The starting design is a 122-residue nanobody that sits against a STAS domain-containing protein from Amycolatopsis magusensis, spanning a helix and a neighbouring loop. The structures and outcomes described here all come from a model that predicts structure, and no binding has been measured.

Target sequence: MDATPPLLTVASRLLGDTVRLISVCGEVDVTTGPQLDSALAQAWTPPSPCALLVDLGNTTFFGSSGLRCLLTADHEARTHGATFGVCNPSRPALRALKAAALDGVFPLYTTTSAALAHHTP

Starting nanobody: QVQLVESGGGVVQAGGSLRLSCAASGSIPSILRMAWYRQAPGNVRRLVAAIAVYYDTSNYEDSVRGRFTISRDNAENTVSLQMNSLKPEDTAIYYCNVITFDVEAATSSTSWGQGTQVTVSS

Predicted starting complex, target first:
């Protein structure tokens, strides 16, 4: 029997060498925020994508540390001439994004398939 | 600190048009979003229109969609609101709003203008 599952799991996929999809599962808080930051920073490892998408559908907690991670990732995308977006936000993530008015700062998609269709012509 | 100066308010008859302008100045970190809010007497301040600067995408409150247009003018750090087909219920104080991001501090902040009065008479 395995021990307690990790508080945060972050997976990265590069789709067609153009879109980096980061899938976030679990709790994003002050303790786990550095793990998410590291995964987002590594998204630019060659081959560099033209879009970075973050799927928050499996987040169970999303606090101010998560918002700072997303803001930093949006800024980093701009330095690479790329786009940034959030897709499929869980209820906690959506609530946090709206409370900070970040749903008006970078693209927010209700589903991951909608986000991918927008970035894969 | 970002300073915001609105202009273009005034009195206009119903059906008329006004164009509001807002210039951001001072120590300006990265501007993420520019917006217009309005507040009618006895009501809370509500979003009218916003533009995400990097992505150049706009959104509008339902009651102004098709009548108002938010845009950035050719000068950076300036946002405008073209208001057409004005109605008496558009009467309010209009406020410019900006969200900025300080890269080194990794923090966002919100700045507000002092407001400009728009009055639409029947």
């Amino acid at each position: 029997m395995d021990a307690t599952p990790p508080l945060l799991t972050v997976a990265s996929r590069l789709l067609g060498d153009t879109v980096r999809l980061i899938s976030v599962c679990g709790e994003v808080d002050v303790t786990t925020g550095p793990q998410l930051d590291s995964a987002l920073a590594q998204a630019w490892t060659p081959p560099s994508p033209c879009a970075l998408l973050v799927d928050l559908g499996n987040t169970t907690f999303f606090g101010s540390s998560g918002l700072r991670c997303l803001l930093t990732a949006d800024h980093e995308a701009r330095t690479h001439g790329a786009t940034f977006g959030v897709c499929n936000p869980s209820r906690p993530a959506l609530r946090a994004l709206k409370a900070a008015a970040l749903d008006g700062v970078f693209p927010l998609y209700t589903t991951t398939s909608a986000a991918l269709a927008h970035h894969t012509p | 600190q970002v300073q915001l100066v609105e202009s273009g308010g005034g009195v206009v008859q119903a059906g008329g048009s006004l164009r509001l302008s807002c210039a951001a100045s001072g120590s300006i970190p990265s501007i993420l979003r520019m917006a217009w809010y309005r507040q009618a007497p006895g009501n809370v301040r509500r979003l009218v229109a916003a533009i995400a600067v990097y992505y150049d995408t706009s959104n509008y409150e339902d009651s102004v969609r098709g009548r108002f247009t938010i845009s950035r003018d050719n000068a950076e750090n300036t946002v405008s609101l073209q208001m057409n087909s004005l109605k008496p219920e558009d009467t309010a104080i209009y406020y410019c709003n900006v969200i900025t991001f300080d890269v080194e501090a990794a923090t966002s902040s919100t700045s507000w203008g002092q407001g400009t009065q728009v009055t639409v008479s029947s």

Residues are numbered sequentially along each chain, without an antibody numbering scheme. All three of the binder's recognition loops (CDRs) take part. In CDR1, Ser30 hydrogen-bonds to target Arg78, while Leu32 and Arg33 rest on target loop residues Val105 and Gly104, respectively.

In CDR2, Tyr54 lies against target Arg78 and hydrogen-bonds to the backbone of Ala82. Binder Tyr55 hydrogen-bonds to target Asp74 and the Phe84 backbone, and contacts Thr83, Phe106 and Pro107. In CDR3, Ile99 meets target Val105, Phe101 covers target Leu71 and His75, and Val103 leans on the same histidine.

## Variant 1: p.Phe101Trp

This change enlarges the CDR3 ring that lies on Leu71 and His75 of the target helix. The variant is predicted to bind far worse than the starting design. The model cannot place it reliably, so its contacts are unknown. Tryptophan is still aromatic, but its double ring may fit this surface less well.

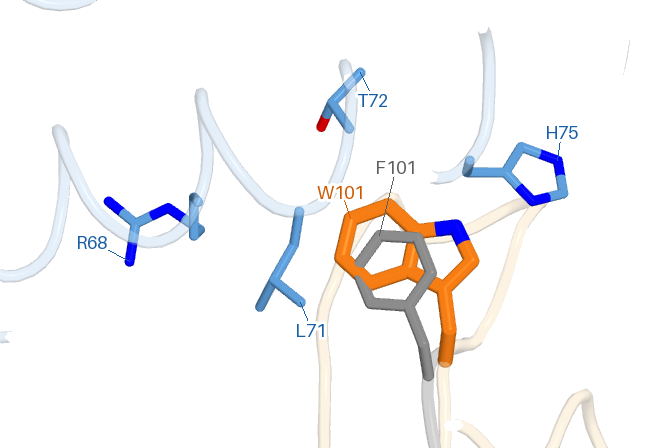
Close-up of p.Phe101Trp, with the old side chain in gray, the new one in orange, and target Arg68, Leu71, Thr72 and His75 in blue. Each close-up shows one of several predicted models, with close polar atoms joined by dashes; a bond that most other predictions lack is treated as absent in the text.

## Variant 2: p.Ala52Ser

Ala52 in CDR2 only grazes target Gly104 and Val105, and serine adds a hydroxyl to it. The result is a much poorer predicted binder, with no dependable position on the target. A hydroxyl beside a nonpolar valine may lose its water without finding a hydrogen-bond partner.

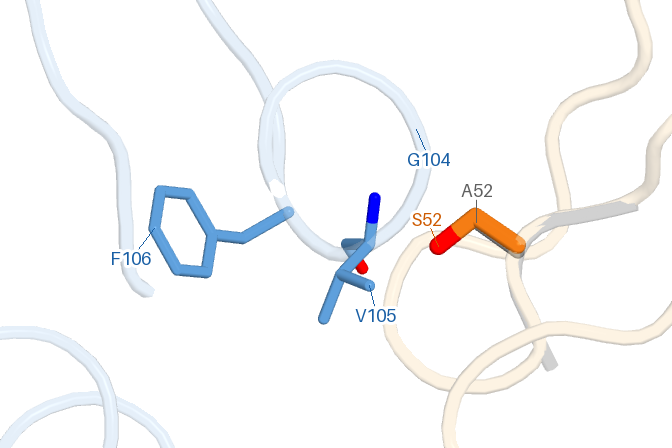
The p.Ala52Ser variant laid onto the earlier design's pose, with target Gly104, Val105 and Phe106.

## Variant 3: p.Ile31Val

Valine shortens Ile31, a CDR1 residue with no consistent target contact, by one carbon. Predicted binding is essentially unchanged, and the starting design remains the best design so far. Valine makes no lasting contact either, which probably explains why the trim matters so little.

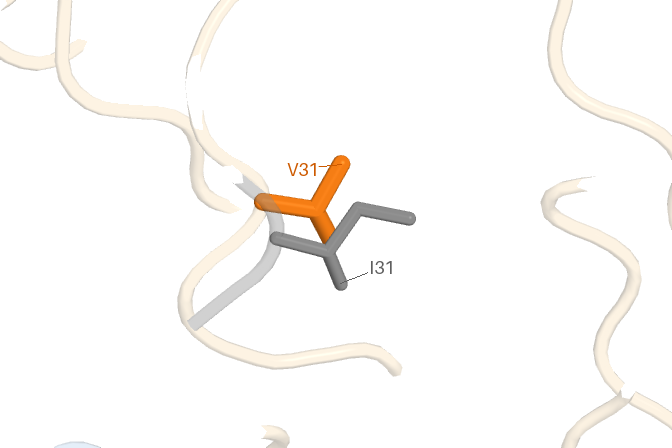
Close-up of p.Ile31Val, with no target residue near enough to draw.

## Variant 4: p.Val103Asn

Binder Val103 rests against target His75, and asparagine replaces its branched hydrocarbon with an amide. This variant is predicted to bind far worse. Its placement is uncertain, but a plausible reading is that the histidine ring is better matched by a compact nonpolar neighbour.

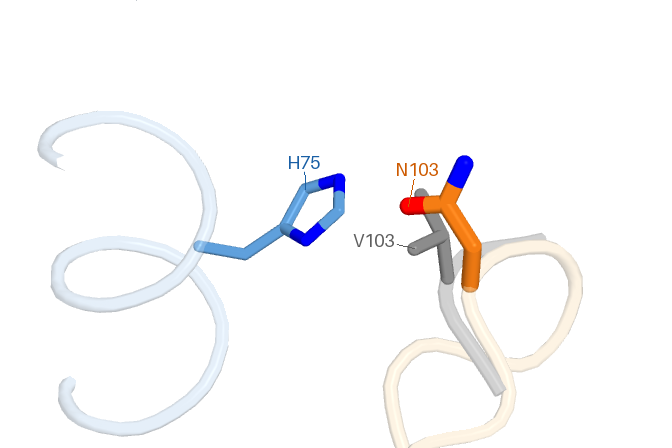
The p.Val103Asn change beside target His75.

## Variant 5: p.Ala106Leu

Leucine adds bulk at Ala106 in CDR3, which lightly brushes target Arg68 and Thr72. The variant is a poorer predicted binder, and no reliable arrangement of the complex emerges. The larger side chain may be awkward to accommodate at this edge of the interface.

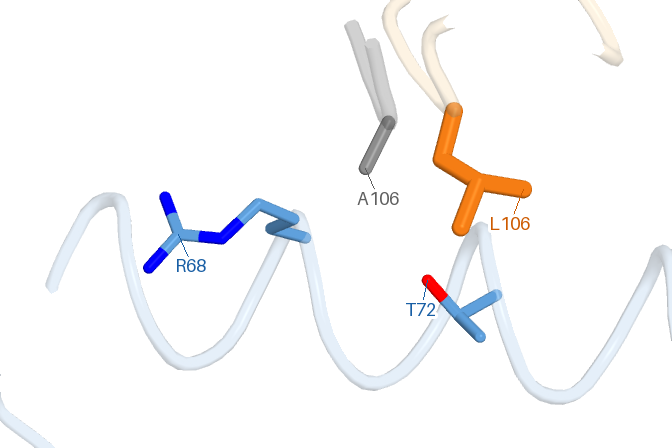
The p.Ala106Leu change with target Arg68 and Thr72.

## Variant 6: p.Ile99Val

Binder Ile99 contacts target Val105, and valine keeps its branching while removing a carbon. The shortened variant is predicted to bind worse, so the starting design stays in place. The new contacts cannot be read with confidence. Isoleucine's particular reach and shape may help it meet the target loop.

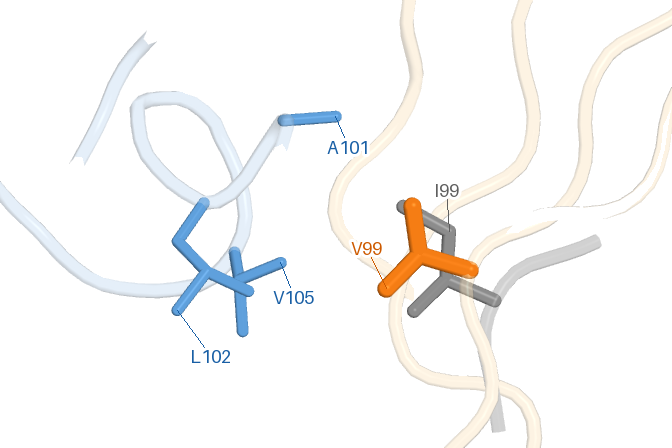
The p.Ile99Val change with target Ala101, Leu102 and Val105.

## Variant 7: p.Tyr54Asn

In CDR2, a small amide replaces Tyr54, which lies along target Arg78 and hydrogen-bonds to the Ala82 backbone. This variant is predicted to bind better and becomes the best design so far, so Asn54 is carried forward.

Asparagine keeps the Arg78 contact but lacks the backbone hydrogen bond. Binder Arg33 and Tyr55 both gain contact with target Val105, while Tyr55 leaves target Thr83. A smaller polar residue may let its neighbours settle onto the target loop, outweighing the lost bond.

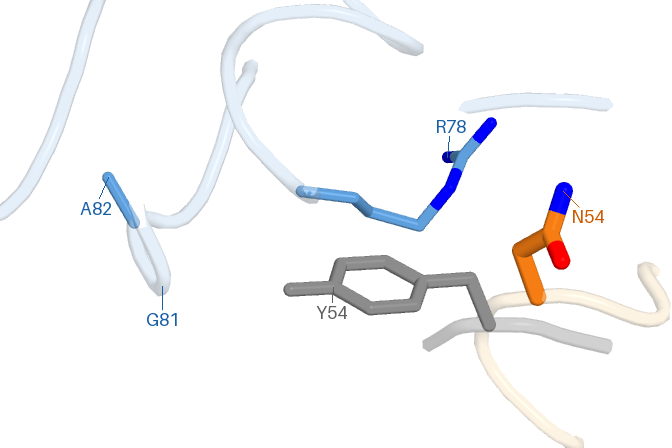
The p.Tyr54Asn change with target Arg78, Gly81 and Ala82.

## Variant 8: p.Phe101Ser

In the best design so far, binder Phe101 sits on target Leu71 and Thr72. Exchanging its ring for serine gives a far poorer predicted binder, which the model cannot position with confidence. Serine probably leaves the helix's nonpolar patch uncovered. Together with the tryptophan result, this suggests a need for a hydrophobic group of about phenylalanine's size.

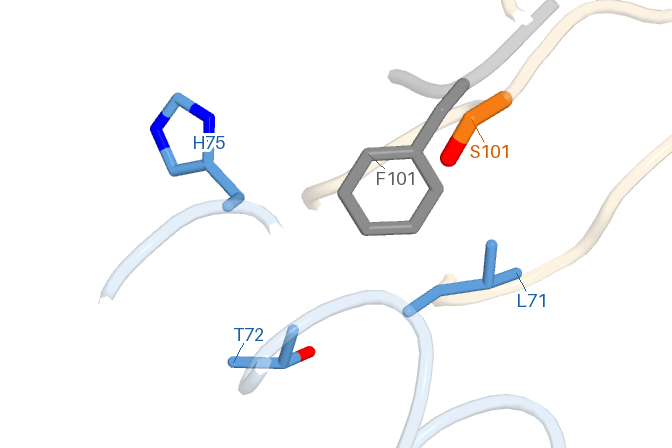
The p.Phe101Ser change with target Leu71, Thr72 and His75.

## Variant 9: p.Ile99Leu

Binder Ile99 now lies against target Ala101. Leucine has the same atoms but branches one carbon farther from the backbone. The variant is predicted to bind much worse, and its pose is unresolved. Since valine also falls short, the position seems to depend on both length and branching, perhaps to support the shape of CDR3.

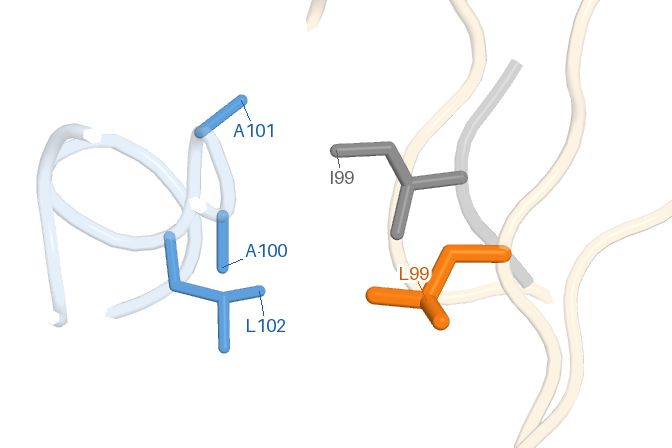
The p.Ile99Leu change with target Ala100, Ala101 and Leu102.

## Variant 10: p.Ser108Thr

Threonine adds a methyl group to Ser108, a CDR3 residue in glancing contact with target Leu71. The variant is a better predicted binder, and Thr108 joins Asn54 in the best design so far.

Threonine itself still only skims Leu71, but binder Leu32 now presses against that target residue. The benefit may therefore be indirect: a branched side chain could steady CDR3 and help neighbouring CDR1 close onto the helix.

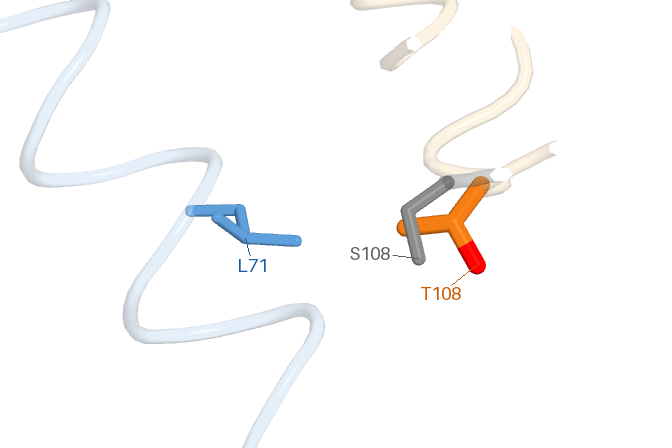
The p.Ser108Thr change beside target Leu71.

## Variant 11: p.Arg33Ser

Arg33 in CDR1 lies against target Val105, and serine removes both its charge and most of its length. This variant is predicted to bind far worse. Serine scarcely reaches Val105, and binder Leu32 loses its contact with target Leu71. Arginine's long hydrocarbon stem probably supplies a packing surface that helps seat CDR1.

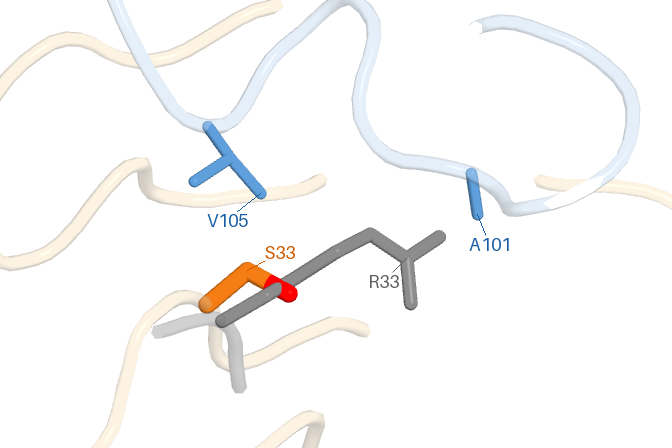
The p.Arg33Ser change with target Ala101 and Val105.

## Variant 12: p.Phe101Trp

Tryptophan again replaces binder Phe101, which contacts target Leu71 and Thr72, this time with Asn54 and Thr108 present. The outcome is a much poorer predicted binder than the best design so far. Tryptophan retains the Leu71 contact but loses Thr72, suggesting that the larger ring cannot lie as closely along the helix.

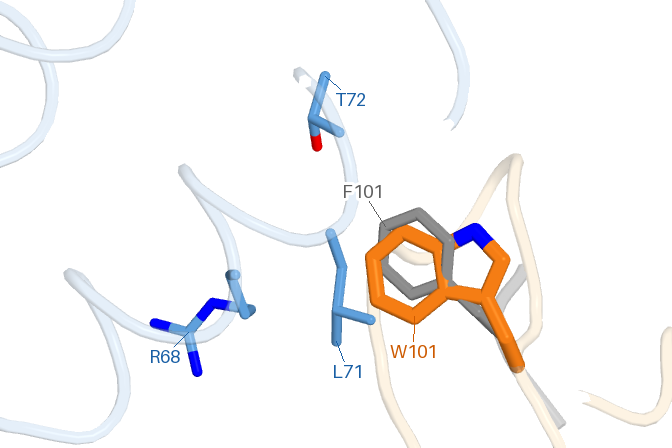
The p.Phe101Trp change with target Arg68, Leu71 and Thr72.

## Variant 13: p.Ala106Leu

Binder Ala106, still at the fringe of target Arg68 and Thr72, becomes leucine in the updated design. The variant is predicted to bind far worse. Leucine makes only the same faint contacts, while binder Leu32 comes away from target Leu71 and binder Phe101 from target Thr72. The added bulk appears to disturb packing elsewhere without contributing any of its own.

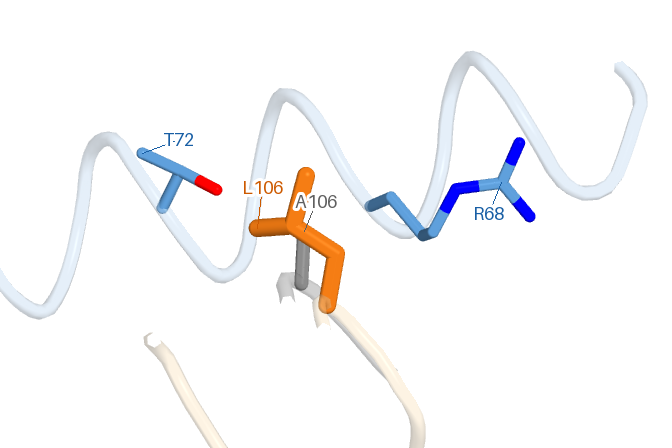
Close-up of p.Ala106Leu near target Arg68 and Thr72.

## Variant 14: p.Val103Gln

Glutamine puts a longer, flexible amide where binder Val103 meets target His75. This is a far poorer predicted binder, with no trustworthy pose to inspect. Amides of two lengths have now fared similarly, which points toward polarity or the loss of valine's compact branching as the cause.

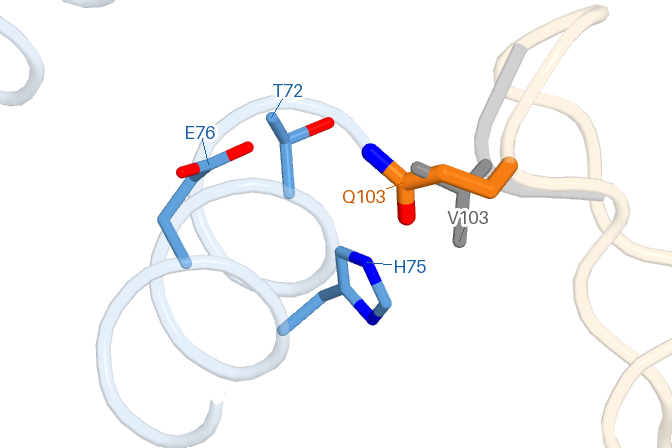
The p.Val103Gln change with target Thr72, His75 and Glu76.

## Variant 15: p.Arg33His

Histidine substitutes a shorter, mostly neutral ring for binder Arg33, which contacts target Val105. The variant is predicted to bind much worse, and where it sits remains unclear. Like serine, histidine lacks arginine's reach and steady positive charge. Either loss could matter, and these variants do not separate them.

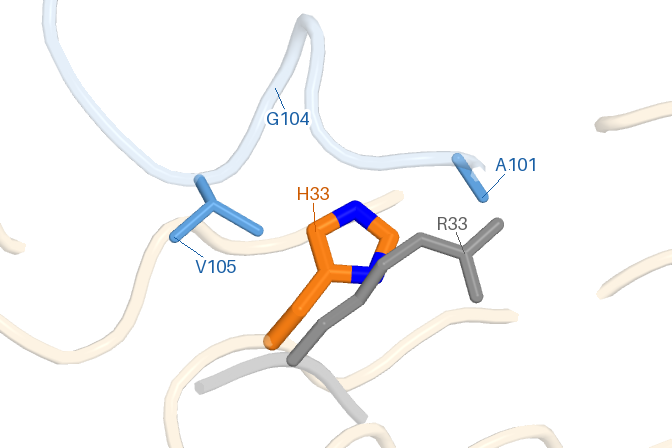
The p.Arg33His change with target Ala101, Gly104 and Val105.

## Variant 16: p.Tyr55Trp

Binder Tyr55 hydrogen-bonds to target Asp74 and nestles among Asp74, Val105, Phe106 and Pro107. With tryptophan in its place, the design is predicted to bind far worse and has no well-defined pose. Tryptophan lacks the hydroxyl that suits an aspartate partner, and it may also be too broad for the space between helix and loop.

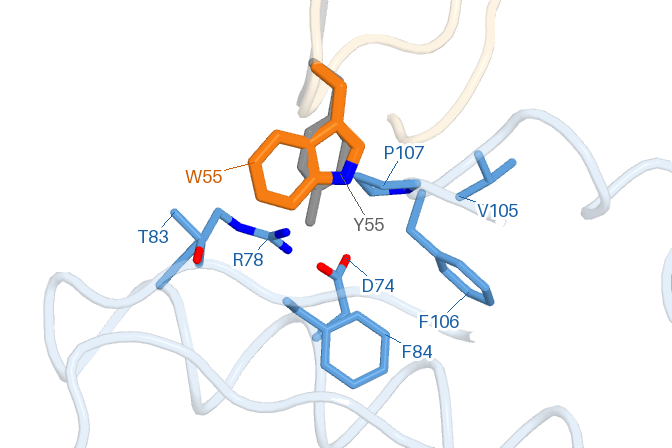
The p.Tyr55Trp variant laid onto the earlier design's pose, with target Asp74, Arg78, Thr83, Phe84, Val105, Phe106 and Pro107.

## Variant 17: p.Asn54Leu

Binder Asn54 rests on target Arg78, and leucine offers a similar size without the polar amide. The change yields a much poorer predicted binder whose contacts cannot be assigned reliably. Asparagine's advantage over tyrosine therefore seems to involve more than size, and its polarity may suit the surroundings of the charged arginine.

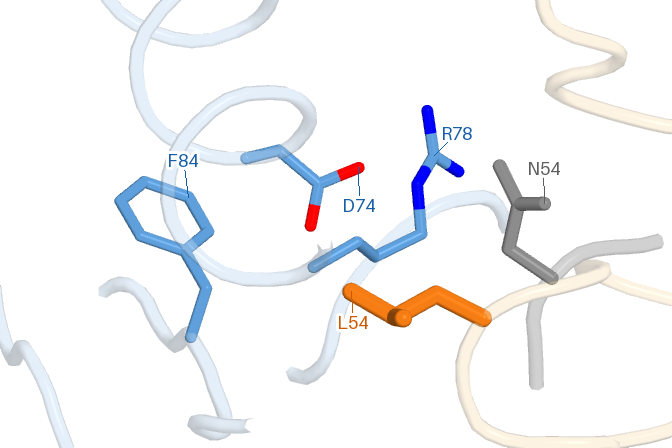
The p.Asn54Leu change with target Asp74, Arg78 and Phe84.

## The resulting design

The best design overall is variant 10, which carries p.Tyr54Asn and p.Ser108Thr. It is predicted to bind far better than the starting design, although confidence in its modelled interface is only moderate.

Final nanobody: QVQLVESGGGVVQAGGSLRLSCAASGSIPSILRMAWYRQAPGNVRRLVAAIAVNYDTSNYEDSVRGRFTISRDNAENTVSLQMNSLKPEDTAIYYCNVITFDVEAATTSTSWGQGTQVTVSS

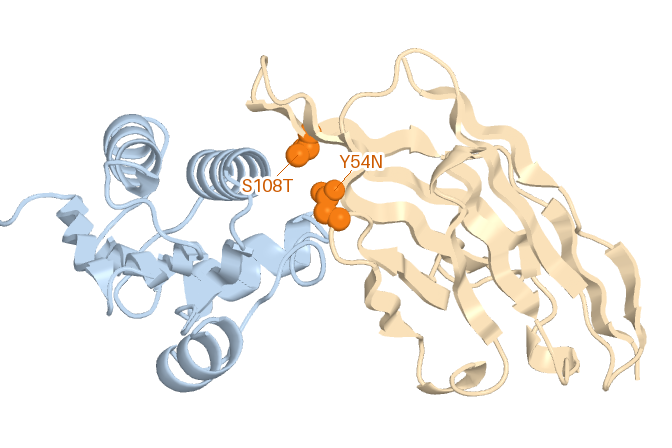
The whole final complex, with the target in pale blue, the binder in pale orange, and the side chains from p.Tyr54Asn and p.Ser108Thr as orange spheres.

## What this target wants from a binder

The predictions favor a binder that bridges the target helix around Leu71 and the loop around Val105. Binder Leu32 touches both of these nonpolar residues. Binder Tyr55 forms a second bridge, hydrogen-bonding to target Asp74 while lying against Val105, Phe106 and Pro107.

Along the helix, the favored binder residues are a single aromatic ring at Phe101, a compact hydrophobic side chain at Val103 and a small polar one at Asn54. Facing the loop, they are a long arginine at 33 and a small alanine at 52. Ile99, Ala106 and Thr108 are also preferred despite little direct contact in the final model, possibly because they shape CDR3.

The predictions argue against tryptophan at binder positions 55 and 101, polar replacements at 52, 101 and 103, shorter side chains at 33 and 99, and leucine at 54, 99 and 106. They favor close matching of shape over added bulk, with each change judged partly by whether its neighbours stay seated on the target.